Mutating a minibinder against 3-isopropylmalate dehydratase

The target is the small subunit of 3-isopropylmalate dehydratase from Caldanaerobacter subterraneus subsp. tengcongensis.

Target sequence: MQGKAIKYGDNIDTDVIIPARFLNTSDPKELAEHCMEDLDREFKNKVKEGDILVVGENFGCGSSREHAPLAIKASGISCIIAKSFARIFYRNAINIGLPILESREAVDGIEEGDIVSVDVDNGIIRNVTKGTEFKAQPFPEFIKEIIKYGGLINYVREKVR

Starting binder sequence: NKAKRERAGKRLKDVVKKEAPGDKKLIKIVNSIDDLDDLLFAIGKYITAKLKEISDDDEELEKFKSKFLKKVLEILEELQ

Predicted structure:
Amino acid sequence: MQGKAIKYGDNIDTDVIIPARFLNTSDPKELAEHCMEDLDREFKNKVKEGDILVVGENFGCGSSREHAPLAIKASGISCIIAKSFARIFYRNAINIGLPILESREAVDGIEEGDIVSVDVDNGIIRNVTKGTEFKAQPFPEFIKEIIKYGGLINYVREKVR
Amino acid sequence: NKAKRERAGKRLKDVVKKEAPGDKKLIKIVNSIDDLDDLLFAIGKYITAKLKEISDDDEELEKFKSKFLKKVLEILEELQ
């Protein structure tokens, strides 16, 4: 996958990702419209399908919100690269098949607007704009399987067949 | 929503206890988990490991699909 990097900082909590006032809906289109609204009102206008979200420490901290990774996925973000994820956000993202990668070096080596290429299966992150390459932390097999099928429910559905 | 998630968590734990009674490590793990997303993660991990273990045994595979996977899928589909 390849897209433009959209970069933010540390400690972006679930209330910042999708404000509590929008949690009465599960409509992906409505959630995407308000994704990151309180942090960056221009997020919805600058994100294009396939773009890469690049963030710092502790992304998705705060209370559990299944709507947070859903809003990010529905906005057109194809993958999140962070220095670290809050445990609950990590699991919520995997459960819906939103690819996430941890790489401190990649976050430090990518600037807003850089073109980034990601090979999720091999954990390879390339800054195409700067001609650099980084490794992400490896996934366990079961996480790769869940992501491959686009989330846990799709994974189980296909394995029942 | 919140009531649905709580009921689903209880049902998932019951499926594990009833359909994987010999898997004492899994039963201990799921009994210690209160959060639905953590529980789903643990179940997903178990499913992947189990499918790999029985991949060459058609009889065990069909049993696992009909008894465990189908019941988990029913619960997941109700959560949507």

All structures here, and the effects of all mutations, are computed predictions rather than measurements.

1. Gly44, in the binder's third helix, only grazes the target's Phe142, Leu152 and Tyr155. Does the Gly44Ser variant lose affinity? No, predicted affinity is preserved. The serine rests against Phe142, while the binder's Asp37 and Lys65 gain contacts with the target's Arg91 and Arg161, respectively. There seems to be room for a small side chain but little reward, so glycine stays.

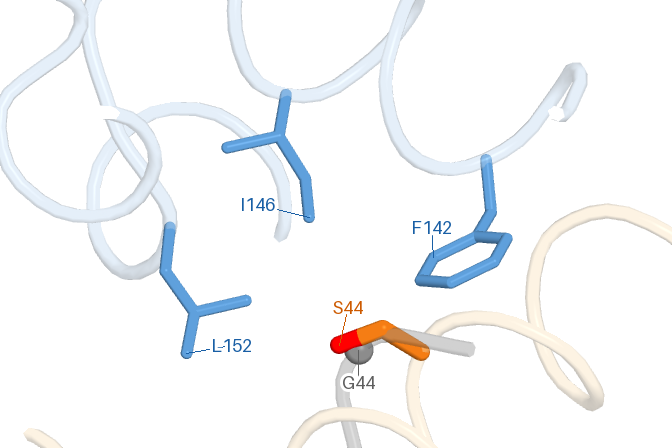
Gly44Ser beside the target's Phe142, Ile146 and Leu152, with the old residue gray, the new one orange and target residues blue. In every panel, a dashed line is a polar contact in that particular model; the description keeps to bonds found in a majority of the models.

2. Lys65, in the binder's fourth helix, lies against the target's Val160 and hydrogen-bonds to the backbone of Arg161. Does Lys65Trp improve complementarity at the interface? No, predicted binding worsens sharply, and the binder has no reliable placement. A rigid indole probably cannot reproduce the reach of a flexible lysine toward that backbone. Lysine stays.

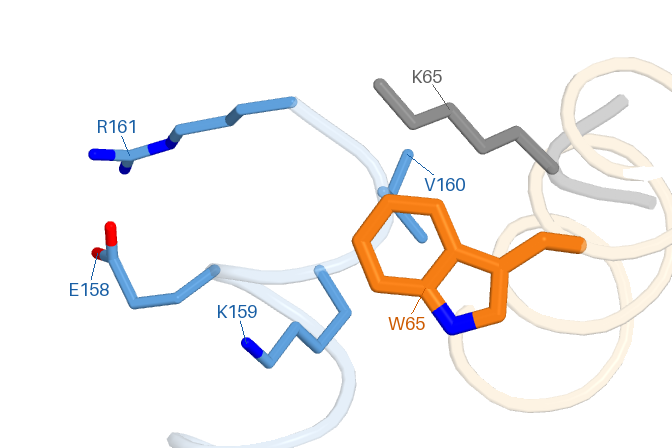
Lys65Trp, overlaid on the earlier design's pose, with target residues Glu158 to Arg161.

3. The binder's Ala42 has no consistent contact with the target, and its Lys70 only brushes the target's Val160. Say we engineer in Ala42Glu + Lys70Leu: gain, loss, or no real change in binding? A predicted gain, making this the best design so far. Glu42 forms a salt bridge with the target's Arg91, while Leu70 remains marginal to Val160. The charge pairing is plausible chemistry, but neither mutation can be credited alone.

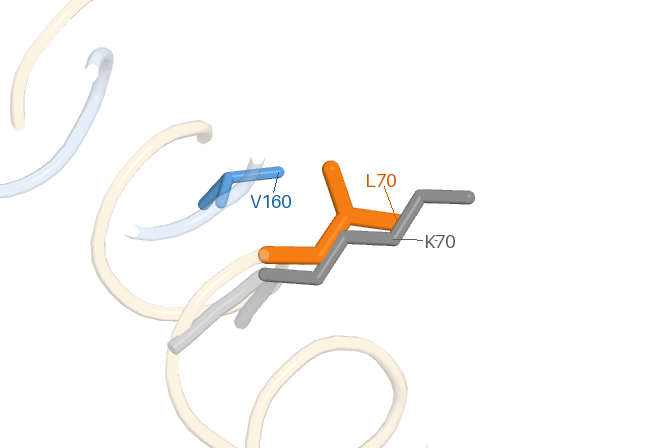
Lys70Leu next to the target's Val160.

4. Leu76, in the binder's fourth helix, nestles against the target's Leu152, Ile153 and Val156. Would Leu76Tyr be a gain or a loss for binding? Neither one, the prediction says. Tyrosine keeps only Ile153. Elsewhere, the binder's Asp37 gains a hydrogen bond to the target's Ser64, and its Thr48 trades a hydrogen bond to the target's Tyr155 for packing. These shifts may offset one another, and leucine is kept.

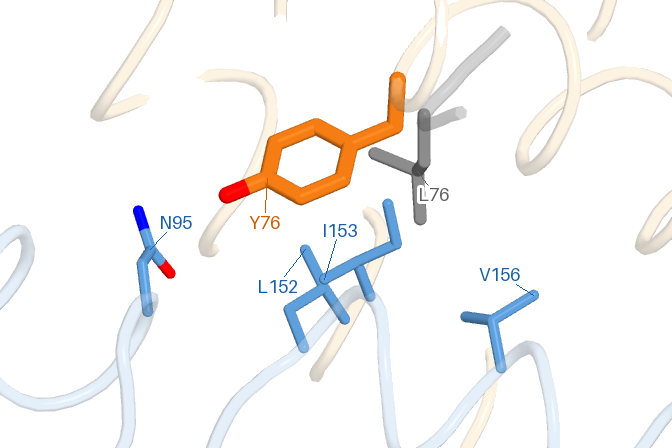
Leu76Tyr with the target's Asn95, Leu152, Ile153 and Val156.

5. Leu40, in the binder's third helix, leans on the target's Leu152. Does the Leu40Lys variant lose affinity? No, it gains predicted affinity and becomes the best design so far. Lysine still contacts Leu152, presumably through its hydrocarbon stem, while the binder's Leu76 loses the target's Val156. These contacts do not explain the gain.

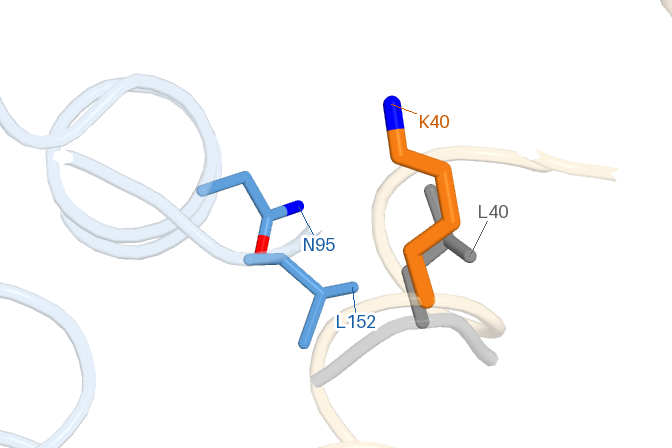
Leu40Lys with the target's Asn95 and Leu152.

6. In the binder's fourth helix, Val72 touches the target's Val156, and Leu73 touches both Val156 and Arg157. Does Val72Asp + Leu73Trp improve the fit? No, modelled binding is far worse, with no trustworthy arrangement of the complex. A carboxylate against a hydrophobic valine could be costly, as could a bulky ring between helices, but the pair cannot separate these causes. Both mutations are dropped.

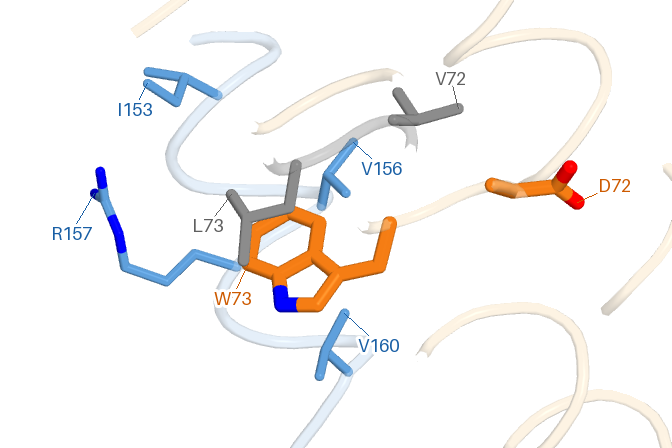
Val72Asp + Leu73Trp, overlaid on the earlier design's pose, with the target's Ile153, Val156, Arg157 and Val160.

7. The binder's Leu70 skims the target's Val160, and its terminal Gln80 rests on the target's Ile153. Suppose we introduce Leu70Met + Gln80Trp: gain, loss, or no real change? A predicted loss, so neither is kept. Met70 settles against Val160, but Trp80 finds no lasting partner, and the binder's Val72 loses the target's Val156. The larger residues may disturb how the helix lies, though either could be responsible.

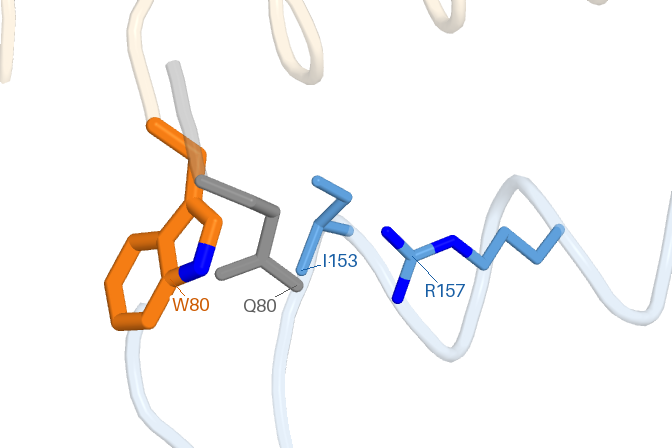
Gln80Trp near the target's Ile153 and Arg157.

8. Leu51, in the binder's third helix, sits against the target's Lys159. Would Leu51Lys be a gain or a loss for binding? A loss, in the model. The new lysine hardly reaches Lys159. Leucine probably suits the hydrocarbon stem of that target residue, whereas a second positive charge would tend to turn away. Leucine remains.

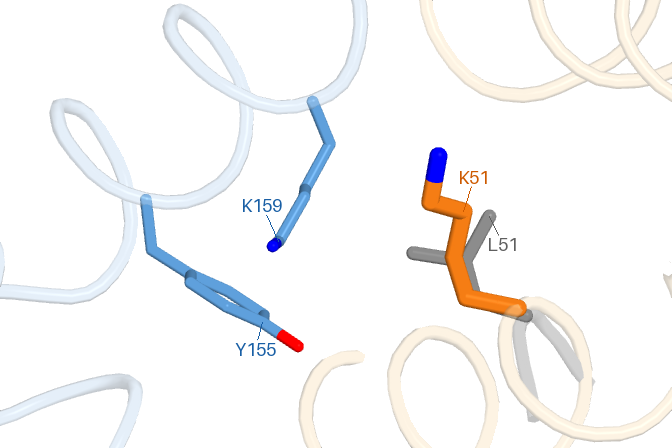
Leu51Lys with the target's Tyr155 and Lys159.

9. The binder's Asp37 touches the target's Asn92, hydrogen-bonds through its backbone to Asn95, and lies near the like-charged Glu66. The binder's Leu69 covers the target's Val156, Lys159 and Val160. Does the Asp37Trp + Leu69Trp variant lose affinity? Yes, much of the predicted affinity is lost, and no dependable binding position emerges. Tryptophan may crowd the polar site, the hydrophobic one, or both. Neither mutation goes forward.

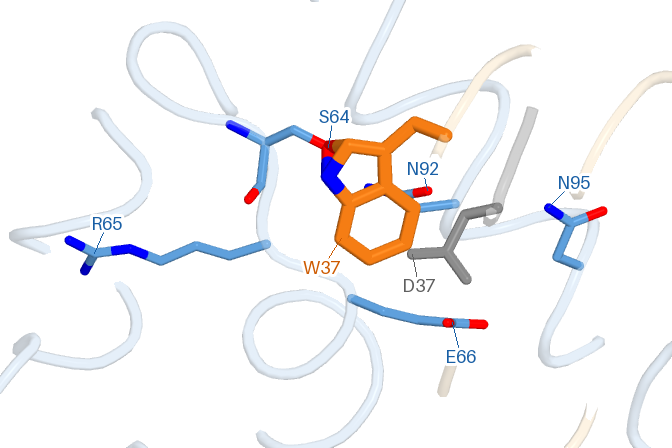
Asp37Trp with the target's Ser64, Arg65, Glu66, Asn92 and Asn95.

10. The binder's Glu42 forms a salt bridge with the target's Arg91. Does Glu42Arg improve complementarity? No, predicted binding is essentially unchanged. Arg42 holds no stable contact, while the binder's Asp38 gains packing against Arg91 and loses its salt bridge to the target's Arg87. Since even a charge reversal is tolerated, the bridge from position 42 appears dispensable. Glutamate stays by default.

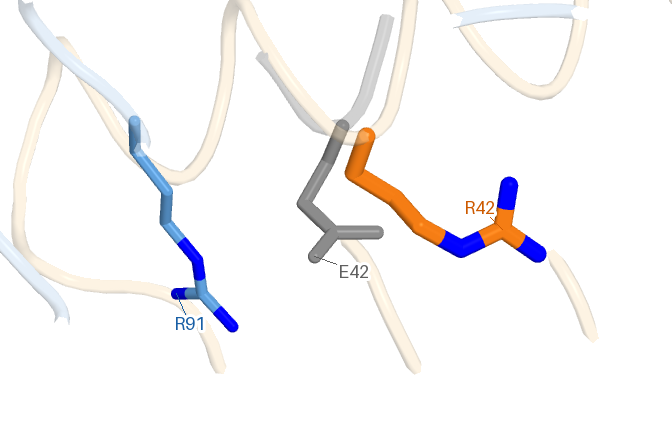
Glu42Arg beside the target's Arg91.

11. Ile47, in the binder's third helix, presses against the target's Tyr155, while the binder's Leu70 grazes the target's Val160. Say we make Ile47Gly + Leu70Tyr: gain, loss, or no real change in binding? A large predicted loss, and the pair is discarded. Gly47 makes no regular contact, Tyr70 remains peripheral, and the binder's Phe41 loses the target's Ile143. Glycine removes hydrophobic surface and tends to loosen helices, making it a likely suspect, although the tyrosine may contribute.

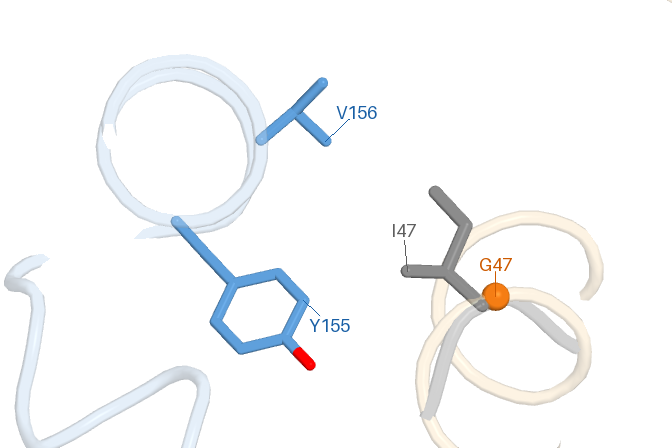
Ile47Gly with the target's Tyr155 and Val156.

12. The binder's Asp37 contacts the target's Asn92 and Asn95 near the negative Glu66, and the binder's Gln80 lies on the target's Ile153. Would Asp37Ser + Gln80Ala be a gain or a loss? A predicted gain, giving a new best design so far. Ser37 hydrogen-bonds to Asn92 and keeps the backbone bond to Asn95, while Ala80 scarcely meets Ile153. A small, neutral serine plausibly relieves repulsion from Glu66, but the alanine's share is unknown.

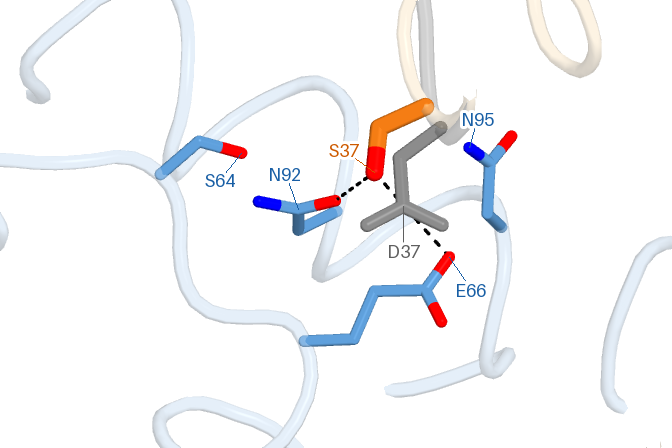
Asp37Ser with the target's Ser64, Glu66, Asn92 and Asn95.

13. In the best design so far, the binder's Lys40 forms a salt bridge with the target's Glu66 as well as touching Leu152. Does the Lys40His variant lose affinity? Yes, predicted affinity falls steeply. Histidine keeps Leu152 but not the bridge. Shorter and mostly uncharged, it probably cannot serve both partners, and its ring may also fit awkwardly. Lysine is retained.

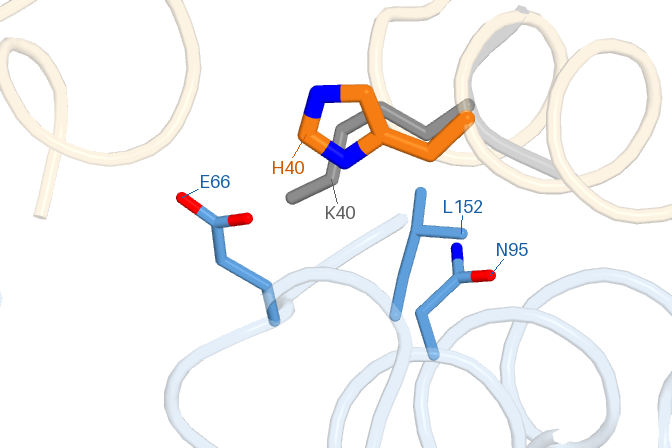
Lys40His with the target's Glu66, Asn95 and Leu152.

14. The binder's Thr48 touches the target's Phe142 and hydrogen-bonds to Tyr155, while the binder's Leu73 meets the target's Val156 and Arg157. Does Thr48Trp + Leu73Lys improve complementarity? No, computed binding stays about the same. Trp48 spreads across the target's Glu141, Phe142 and Glu145 without that hydrogen bond. Lys73 keeps leucine's partners and adds Val160, while the binder's Leu69 loses Val156. Gains and losses may cancel, and neither mutation is adopted.

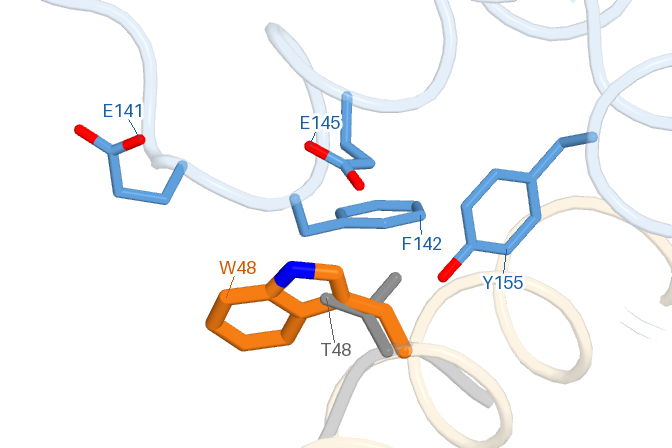
Thr48Trp with the target's Glu141, Phe142, Glu145 and Tyr155.

15. The binder's Phe41 fits among the target's Arg91, Ile94, Phe142 and Ile143, and the binder's Lys65 touches the target's Val160 and bonds to the Arg161 backbone. Say we engineer in Phe41Glu + Lys65Arg: gain, loss, or no real change? A large predicted loss, with no credible docked structure, so both are rejected. Placing a charge in a mostly hydrophobic pocket is the likelier cause, but position 65 has already shown sensitivity, so arginine is not cleared.

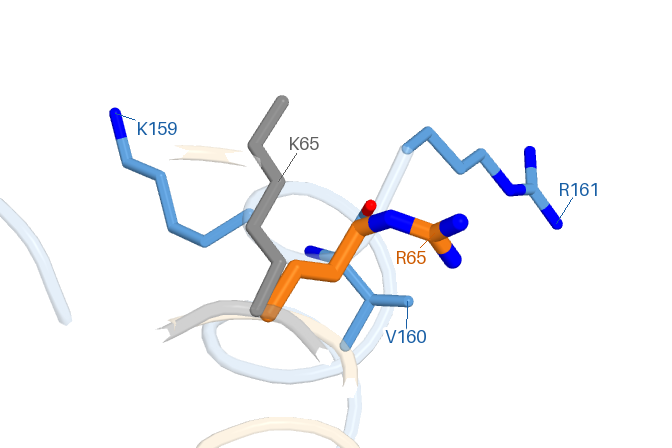
Lys65Arg, overlaid on the earlier design's pose, with the target's Lys159, Val160 and Arg161.

The best design overall carries Asp37Ser + Leu40Lys + Ala42Glu + Lys70Leu + Gln80Ala. It is predicted to bind far better than the starting design, with a confidently modelled interface.

Final binder sequence: NKAKRERAGKRLKDVVKKEAPGDKKLIKIVNSIDDLSDLKFEIGKYITAKLKEISDDDEELEKFKSKFLLKVLEILEELA

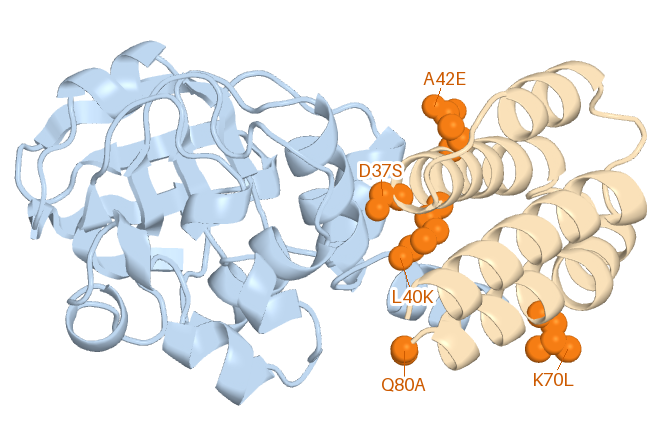
The final complex, with the target pale blue, the binder pale orange and side chains that differ from the start as orange spheres.

The predictions favor two binder helices presenting hydrophobic side chains to the target. On the third helix, Phe41 fills the pocket around the target's Ile94, Phe142 and Ile143, Ile47 covers Tyr155, and Leu51 lies along Lys159. On the fourth, leucines at 69, 73 and 76 follow the target's surface from Leu152 to Val160. Of these six positions, only 51 and 76 are tested singly: the first prefers leucine to lysine, and the second tolerates tyrosine.

Around this core, the predictions favor lysine at binder position 40, able to reach both Leu152 and Glu66 on the target, and lysine at 65 for the target's Arg161 backbone. A small, neutral hydrogen-bonding residue at 37 appears to suit the target's Asn92 and Asn95. The binder's Arg5, Asp38 and Glu77, never mutated here, pair respectively with the target's Glu66, its Arg87 and Arg91, and its Arg157. Binder positions 42 and 44 accept the alternatives tried.

The predictions argue against histidine at binder position 40, lysine at 51 and tryptophan at 65. Less certainly, because the evidence comes from paired mutations, they discourage acids at 41 or 72, glycine at 47, and tryptophan at 37, 69, 73 or 80.